Q: The target is a DUF4259 domain-containing protein from Alteromonadales.

Target sequence: MGAWGIGNFDNDSAGDWTYELGESSDLTVIENAINAVFEDDYIDSDIGCEALAAIDTLARVKGNFGKKDSYTENVDEWVSKYNFEPPKELIENAVKAAKAILGDQSELSDIWRATEYFDAWRIEVESVIERVGA

Starting minibinder: NSNLSPGERRAELKRLAAKHRRAIAKAKRSIVTSQRRLATLRRLMRDHGHEFSPGEARQAAFNEEVLVAIIKQGKKYLARKQAQLAVVLAQ

Here is the predicted structure of the unmutated complex.
């Protein structure tokens, strides 16, 4: 995981995912990233990073934006192009996925727990859970 | 697992070794990428840090600290996966 900050777009996996999103005109890329969290008992860190980016994007689709910077530009542009109404089931799965990523079977959680930035990262994930669920 | 035939056990060990090899390759790439980002960030701070606003300076310092921590953790993770692969291959 090539990360330089605790934000959901502050890593290479999220960056690569935002290019994939940019080529899409529906919610499929978001849905696939979220659903990938549930494919294995142990969540790979790249899966976790892509899912958090997708969950944050979904929150932005709902109008509940987090910070905006150079790393969110592609997502914010994509969100501005469309006026989606996310299905309730997708929102519920997004919340479940973010909670699973915070849990004990998550490589991403294990990585951050080994640093002094775990509490800050956890708070960032909890913030996106609130924004996507609002 | 105790419920597996010898053939199933060999197949499971092969699958697990492949999983560890992929994790090792990914970890090596992530460490290199993070090291490059750290070098780039340090060059930017050295050459242009005097041009940063106070907020930009705080963000750059934080990003540097995160990169250092992530590289350290990535190296520990890589060593752990290499050890896990060695155990699987010794079966």
């Amino acid at each position: 995981m090539g990360a330089w900050g605790i934000g959901n777009f502050d890593n290479d996996s999220a960056g690569d995912w935002t290019y994939e999103l940019g080529e899409s005109s529906d919610l499929t890329v978001i849905e696939n990233a979220i659903n990938a969290v549930f494919e294995d008992d142990y969540i790979d860190s790249d899966i976790g990073c892509e899912a958090l980016a997708a969950i944050d994007t979904l929150a932005r689709v709902k109008g509940n934006f987090g910070k905006k910077d150079s790393y969110t530009e592609n997502v914010d542009e994509w969100v501005s192009k469309y006026n989606f109404e996310p299905p309730k089931e997708l929102i519920e799965n997004a919340v479940k996925a973010a909670k699973a990523i915070l849990g004990d079977q998550s490589e991403l959680s294990d990585i951050w727990r080994a640093t002094e930035y775990f509490d800050a990262w956890r708070i960032e994930v909890e913030s996106v859970i609130e924004r996507v669920g609002a | 697992n105790s419920n597996l035939s010898p053939g199933e056990r060999r197949a499971e060990l092969k699958r697990l070794a492949a999983k560890h090899r992929r994790a090792i390759a990914k970890a090596k790439r992530s460490i290199v990428t993070s090291q490059r980002r750290l070098a780039t960030l340090r060059r930017l701070m050295r050459d242009h840090g005097h041009e940063f606003s106070p907020g930009e300076a705080r963000q750059a310092a934080f990003n540097e600290e995160v990169l250092v921590a992530i590289i350290k953790q990535g190296k520990k993770y890589l060593a752990r996966k290499q050890a896990q692969l060695a155990v699987v291959l010794a079966q």

A: All structures and binding outcomes here are computed, with nothing measured in an experiment.

Q: The first step is Phe62Ile/Val88Ala, both on the binder's second helix. Phe62 rests against the target's Ile6 and Tyr117, while Val88 has no lasting contact. What happens?

A: Predicted affinity increases greatly, and this becomes the running best. The pose shifts, with Ile62 nestling among the target's Trp4, Gly5, Trp112 and Tyr117. The binder's Gln59 now meets Trp4 as Arg37 and Val66 leave it, and its Asn63 hydrogen-bonds to the target's Ala3. A smaller hydrophobic side chain may fit this aromatic patch better, though the distant Ala88 is not tested separately.

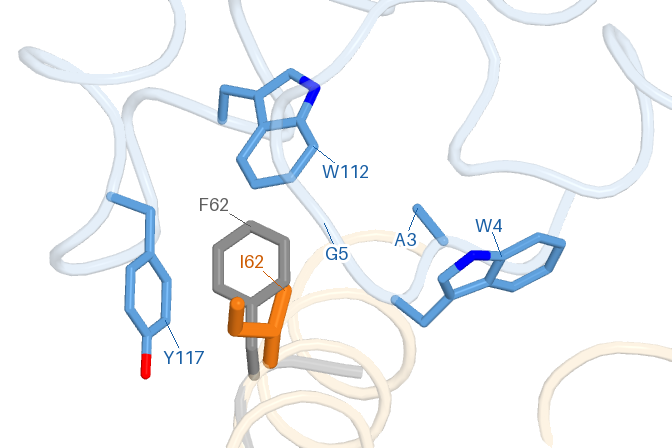
Phe62Ile near target Trp4, Trp112 and Tyr117, with the old binder laid onto the new pose, the old side chain gray, the new orange and target residues blue. These views use one predicted model apiece and draw its polar contacts as dashes; the discussion ignores those that don't recur across predictions.

Q: What about Glu65Ser/Ala69Phe? Glu65 lies against the target's Thr115 and Tyr117 and hydrogen-bonds to the backbone of Glu116, despite their like charges. Ala69 touches the target's Ile111.

A: The variant is far less likely to bind, by the model, and cannot be placed reliably. Serine may be too short to reach the loop, or phenylalanine too bulky beside Ile111.

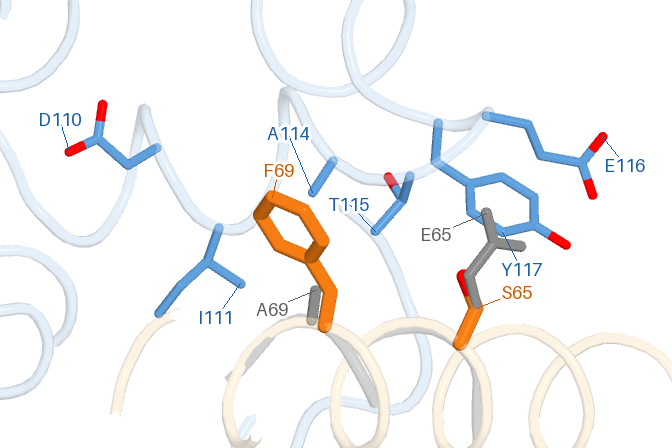
Glu65Ser/Ala69Phe laid onto the earlier pose, near target Ile111, Thr115, Glu116 and Tyr117.

Q: Next is Lys26His/Ile62Gln. Lys26, on the first helix, forms a salt bridge with the target's Asp44, and Ile62 occupies the aromatic patch.

A: It underperforms badly in silico, with no dependable binding geometry. A polar amide probably suits that patch poorly, but the positive charge at 26 largely disappears too, so the cause is unresolved.

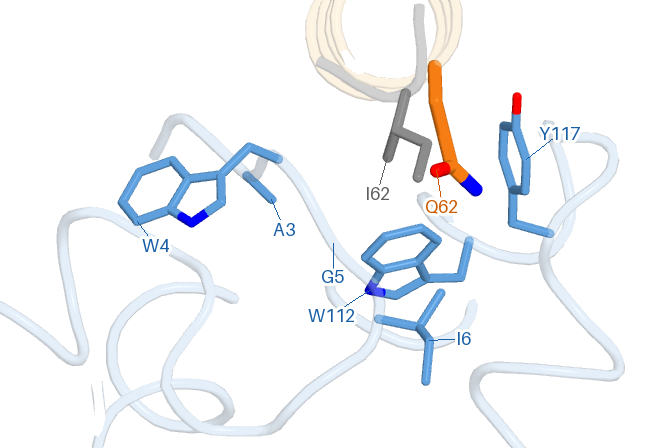
Ile62Gln laid onto the earlier pose, near target Trp4, Trp112 and Tyr117.

Q: How does Gln59Leu/Glu65Thr fare? Gln59 leans on the target's Trp4, and Glu65 on its Thr115 to Tyr117 stretch.

A: Predicted affinity decreases. Leu59 still meets Trp4, and Thr65 still meets Thr115 and Tyr117, but the hydrogen bond to Glu116 is gone. That loss may matter, although leucine could also contribute.

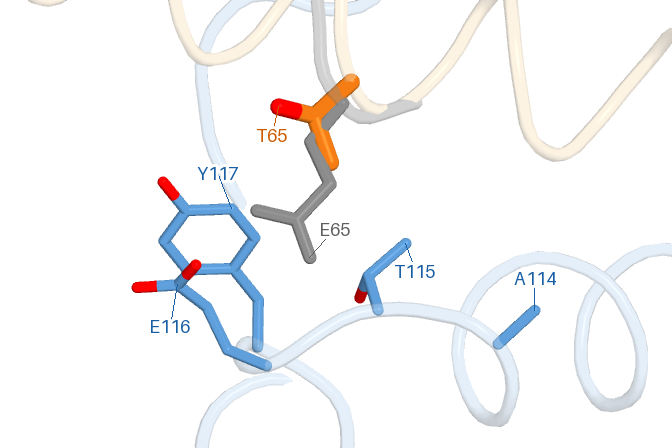
Glu65Thr beside target Thr115, Glu116 and Tyr117.

Q: And Gln59Val/Glu65Arg, starting from those same contacts?

A: By the model, binding becomes much less likely, and the arrangement is uncertain. Arginine might seem a natural partner for the target's Glu116, yet this pair gains nothing from it. Its size, or the shorter valine beside Trp4, may be the obstacle.

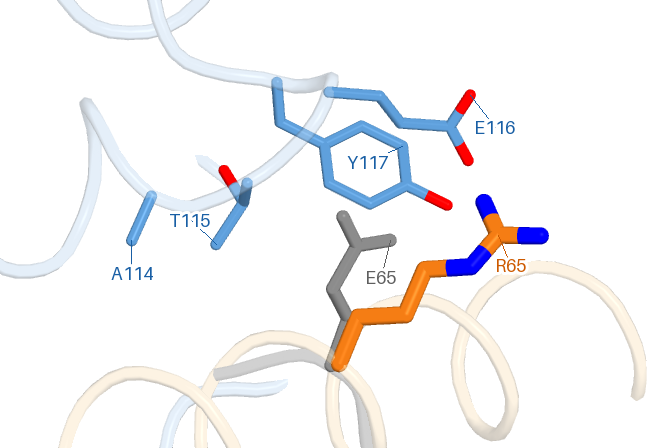
Glu65Arg laid onto the earlier pose, near target Thr115, Glu116 and Tyr117.

Q: What does Ile62Met/Val66Pro do? Ile62 sits in the aromatic patch, and Val66 touches the target's Ala3 and Trp112.

A: Predicted affinity decreases sharply, and no trustworthy pose emerges. Proline lacks the backbone hydrogen a helix needs, so it plausibly distorts this one at the interface. Methionine's own effect is unknown.

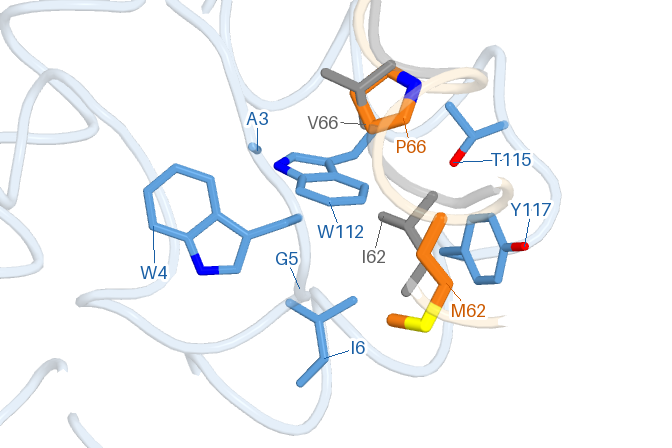
Ile62Met/Val66Pro laid onto the earlier pose, near target Ala3, Trp4, Trp112 and Tyr117.

Q: Take Ile70Glu alone. Ile70 contacts the target's Met1 and Ile111.

A: This outperforms the running best in silico and replaces it. Glu70 stays against Ile111 and hydrogen-bonds to the Met1 backbone, while the binder's Asn63 and Val66 loosen their contact with Ala3. The start of the target chain may welcome a polar partner.

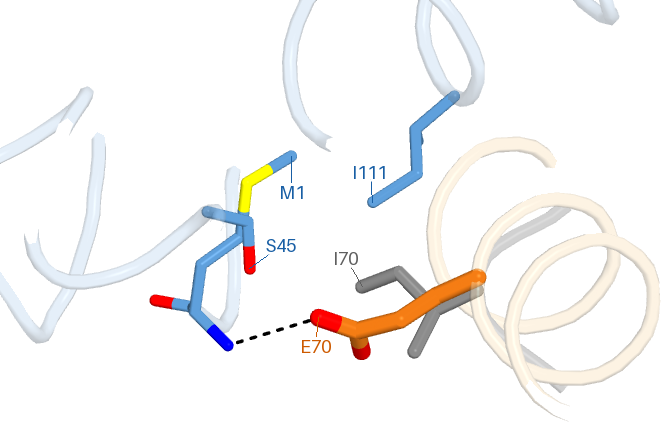
Ile70Glu beside target Met1 and Ile111.

Q: What about Ala23Lys/Ser30Lys? Neither first-helix residue has a persistent contact with the target.

A: The model makes this design more likely to bind, so both replacements are carried forward. Lys23 forms a salt bridge with the target's Asp40, and Lys30 with its Glu107. Positive charge probably complements this acidic face, though the lysines' separate shares are unknown.

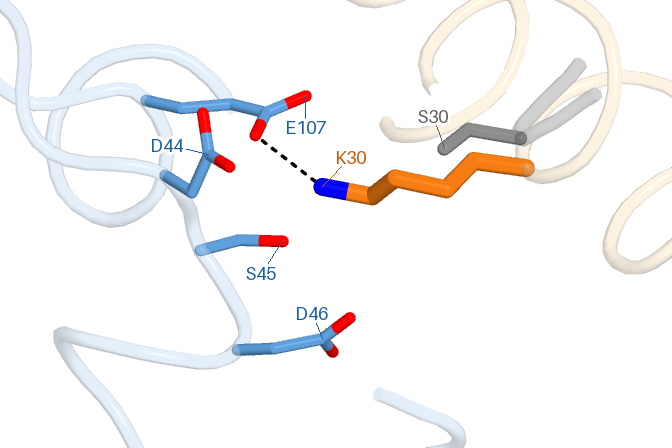
Ser30Lys near target Asp44, Asp46 and Glu107.

Q: Now Glu65Tyr/Arg80Gln. Glu65 holds its backbone hydrogen bond to the target's Glu116, and Arg80 only grazes the target's Tyr42.

A: The pair underperforms in silico. Tyr65 lies along Thr115, Glu116 and Tyr117 and keeps the hydrogen bond, so that bond is apparently not sufficient. Gln80 makes no lasting contact, and the binder's Ala69 leaves Ile111. The ring may nudge the helix, or the lost positive charge may matter.

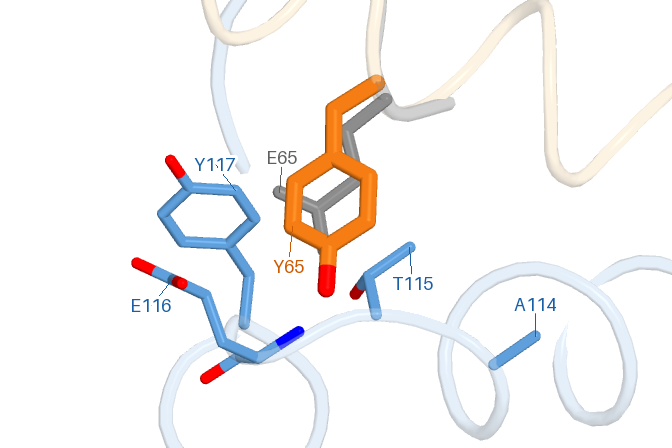
Glu65Tyr beside target Thr115, Glu116 and Tyr117.

Q: How about Lys30Met/Val87Ala? Lys30 pairs with the target's Glu107, while Val87 has no regular partner on the target.

A: Predicted affinity is about unchanged, and the running best stays. Met30 merely brushes the target's Met1, and Ala87 remains out of contact. The Glu107 bridge looks dispensable, hinting that Lys23 matters more.

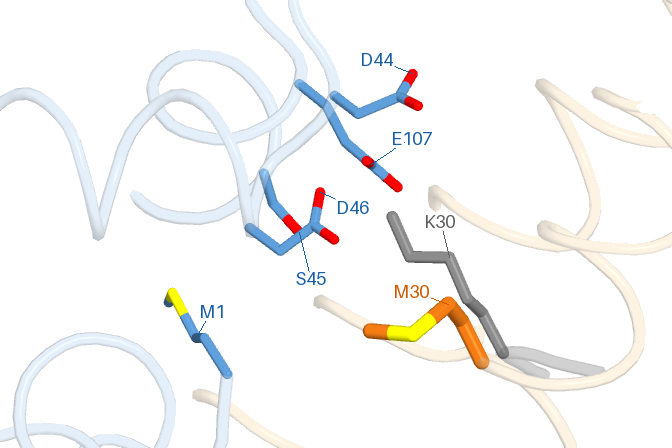
Lys30Met near target Met1 and Glu107.

Q: What happens with Glu70Tyr? In the running best, Glu70 hydrogen-bonds to the backbone of the target's Met1 and Gly2 and touches Ile111.

A: The design is less likely to bind, by the model. Tyr70 rests on Met1 and Ile111 without those bonds, although the binder's Asn63 regains its bond to Ala3. Like isoleucine, the ring may be too bulky near the backbone for this spot.

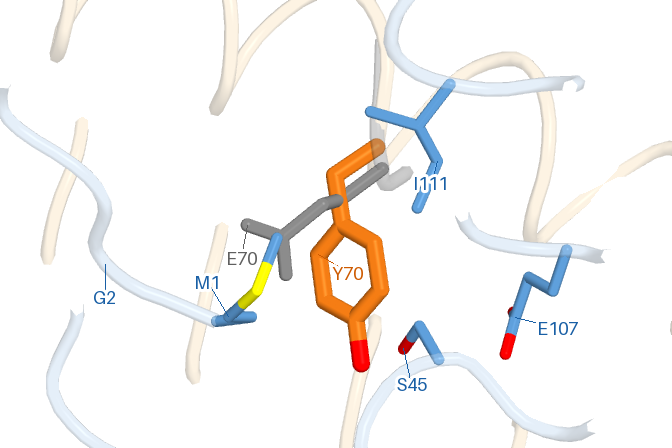
Glu70Tyr beside target Met1, Gly2 and Ile111.

Q: And Tyr77Met? The binder's Tyr77 lies against the target's Tyr42.

A: It performs on a par in silico and is not kept. Met77 preserves the contact, and the binder's Gln73 gains a hydrogen bond to Tyr42. An aromatic ring seems unnecessary here.

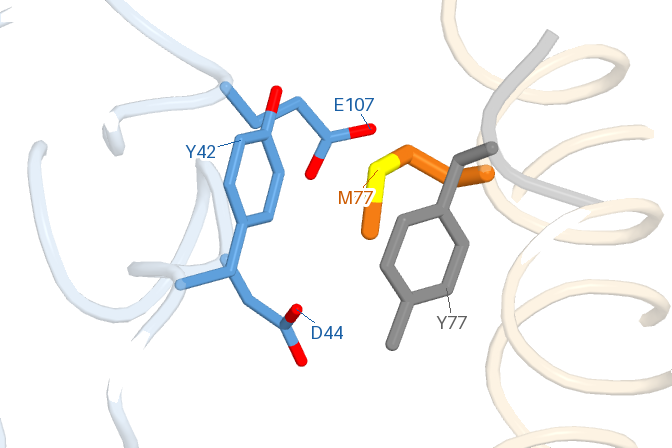
Tyr77Met beside target Tyr42.

Q: Next is Arg37Ile/Glu70Met. Arg37 skims the target's Met1, Gly2 and Asp12, and Glu70 bonds to the backbone of Met1 and Gly2.

A: The model finds it about equally likely to bind, leaving the running best in place. Ile37 just grazes Met1, and Met70 keeps only the Ile111 contact. The binder's Asn63 bonds to Ala3 again, perhaps compensating, so Glu70's hydrogen bonds appear optional.

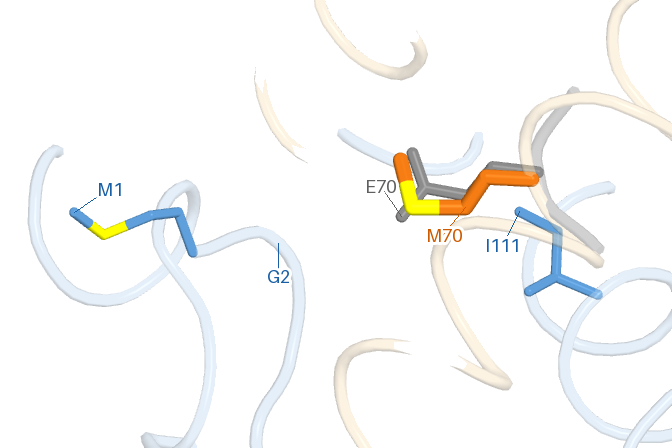
Glu70Met near target Met1, Gly2 and Ile111.

Q: What about Glu65Asp/Glu70Ala? These glutamates hydrogen-bond to the target's backbone, Glu65 at Glu116 and Glu70 at Met1 and Gly2.

A: Predicted affinity holds about level, and neither is adopted. Both positions lose those bonds, but Asp65 still touches Tyr117, Ala70 still touches Ile111, and the Asn63 bond returns. An acid at 65 may thus matter more than its hydrogen bond, though the contacts do not explain why, with Glu116 so close.

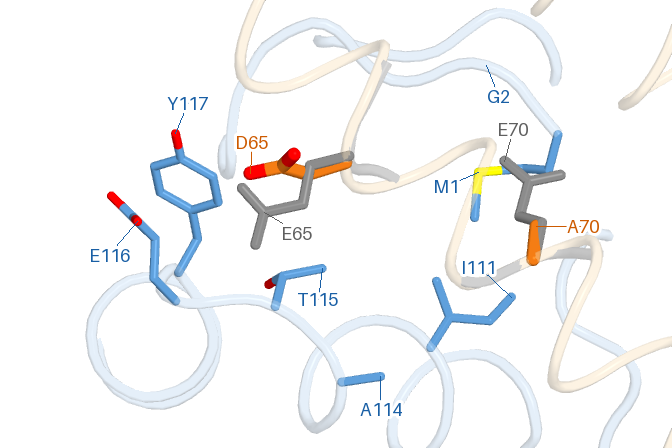
Glu65Asp/Glu70Ala near target Met1, Ile111, Glu116 and Tyr117.

Q: How does Gln73Val/Ala86Arg fare? Gln73 rests against the target's Asp110 and Ile111, while Ala86 makes no stable contact.

A: It outperforms the running best in silico and takes over. Val73 keeps the same partners, the binder's Ala69 gains contact with Ala114, and Glu70 loses its bond to Met1. Compact valine may seat the helix better. Arg86 has no steady partner, but its charge could also help against an acidic target.

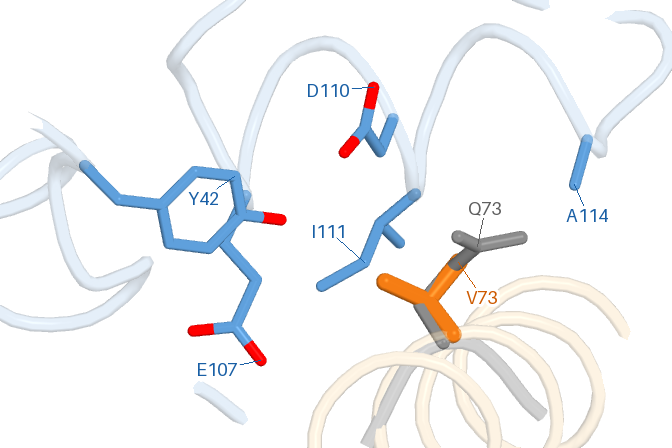
Gln73Val beside target Asp110, Ile111 and Ala114.

Q: And Gln59His, where the glutamine touches the target's Trp4?

A: Predicted affinity hardly changes, so Gln59 stays. Histidine also rests on Trp4, suggesting that either flat polar group can cover the ring.

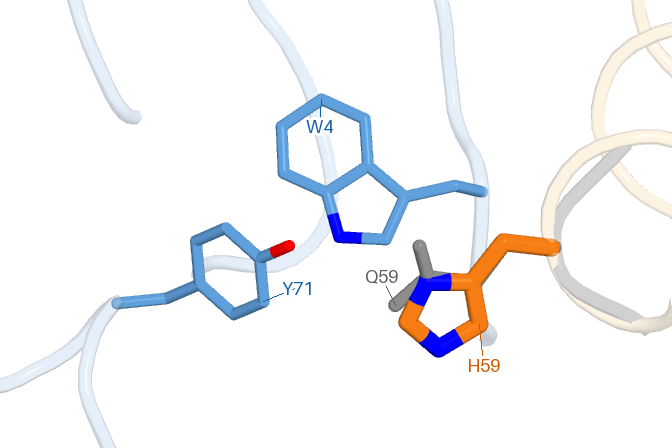
Gln59His near target Trp4 and Tyr71.

Q: What about Lys19Ser/Lys26Leu? Lys19 forms a salt bridge with the target's Asp40, and Lys26 with its Asp44.

A: The variant roughly ties in silico and is not carried forward. Ser19 loses contact and Leu26 only brushes Asp44, so the remaining lysines may suffice. This also points toward Gln62 as the problem in Lys26His/Ile62Gln.

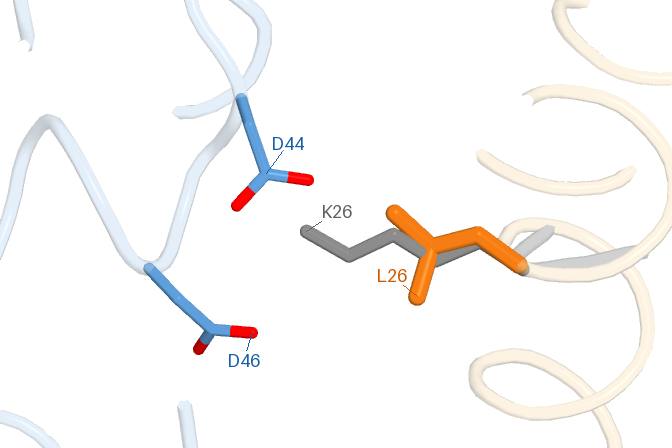
Lys26Leu near target Asp44 and Asp46.

Q: Which design is best overall?

A: It combines Ala23Lys/Ser30Lys/Phe62Ile/Ile70Glu/Gln73Val/Ala86Arg/Val88Ala. By the model, it is far more likely to bind than the start, and its interface is confidently predicted.

Its sequence: NSNLSPGERRAELKRLAAKHRRKIAKAKRKIVTSQRRLATLRRLMRDHGHEFSPGEARQAAINEEVLVAEIKVGKKYLARKQAQLRVALAQ

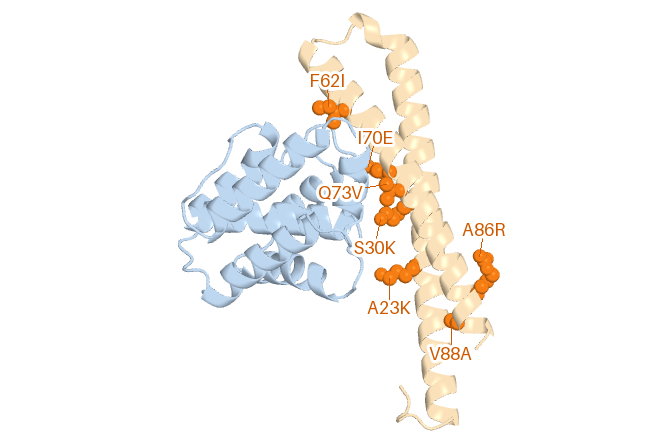
The final complex, with the target pale blue, the binder pale orange and side chains that differ from the start as orange spheres.

Q: What does this target want from a binder?

A: The predictions favor compact hydrophobic side chains along the second helix: Ile62 against the target's Trp4, Gly5 and Tyr117, Val66 against Ala3 and Trp112, and Ala69 and Val73 around Ile111. They favor an acid at 65 and glutamate at 70, where methionine and alanine also appear tolerated. Glutamine or histidine at 59 covers the target's Trp4, and tyrosine or methionine at 77 covers its Tyr42.

On the first helix, they favor lysines facing the target's Asp40, Asp44 and Glu107, although those at 19, 26 and 30 each seem expendable. They disfavor tyrosine at 70. Less certainly, because these come paired with other replacements, they also disfavor glutamine at 62, losing the acid at 65, proline at 66 and a large ring at 69.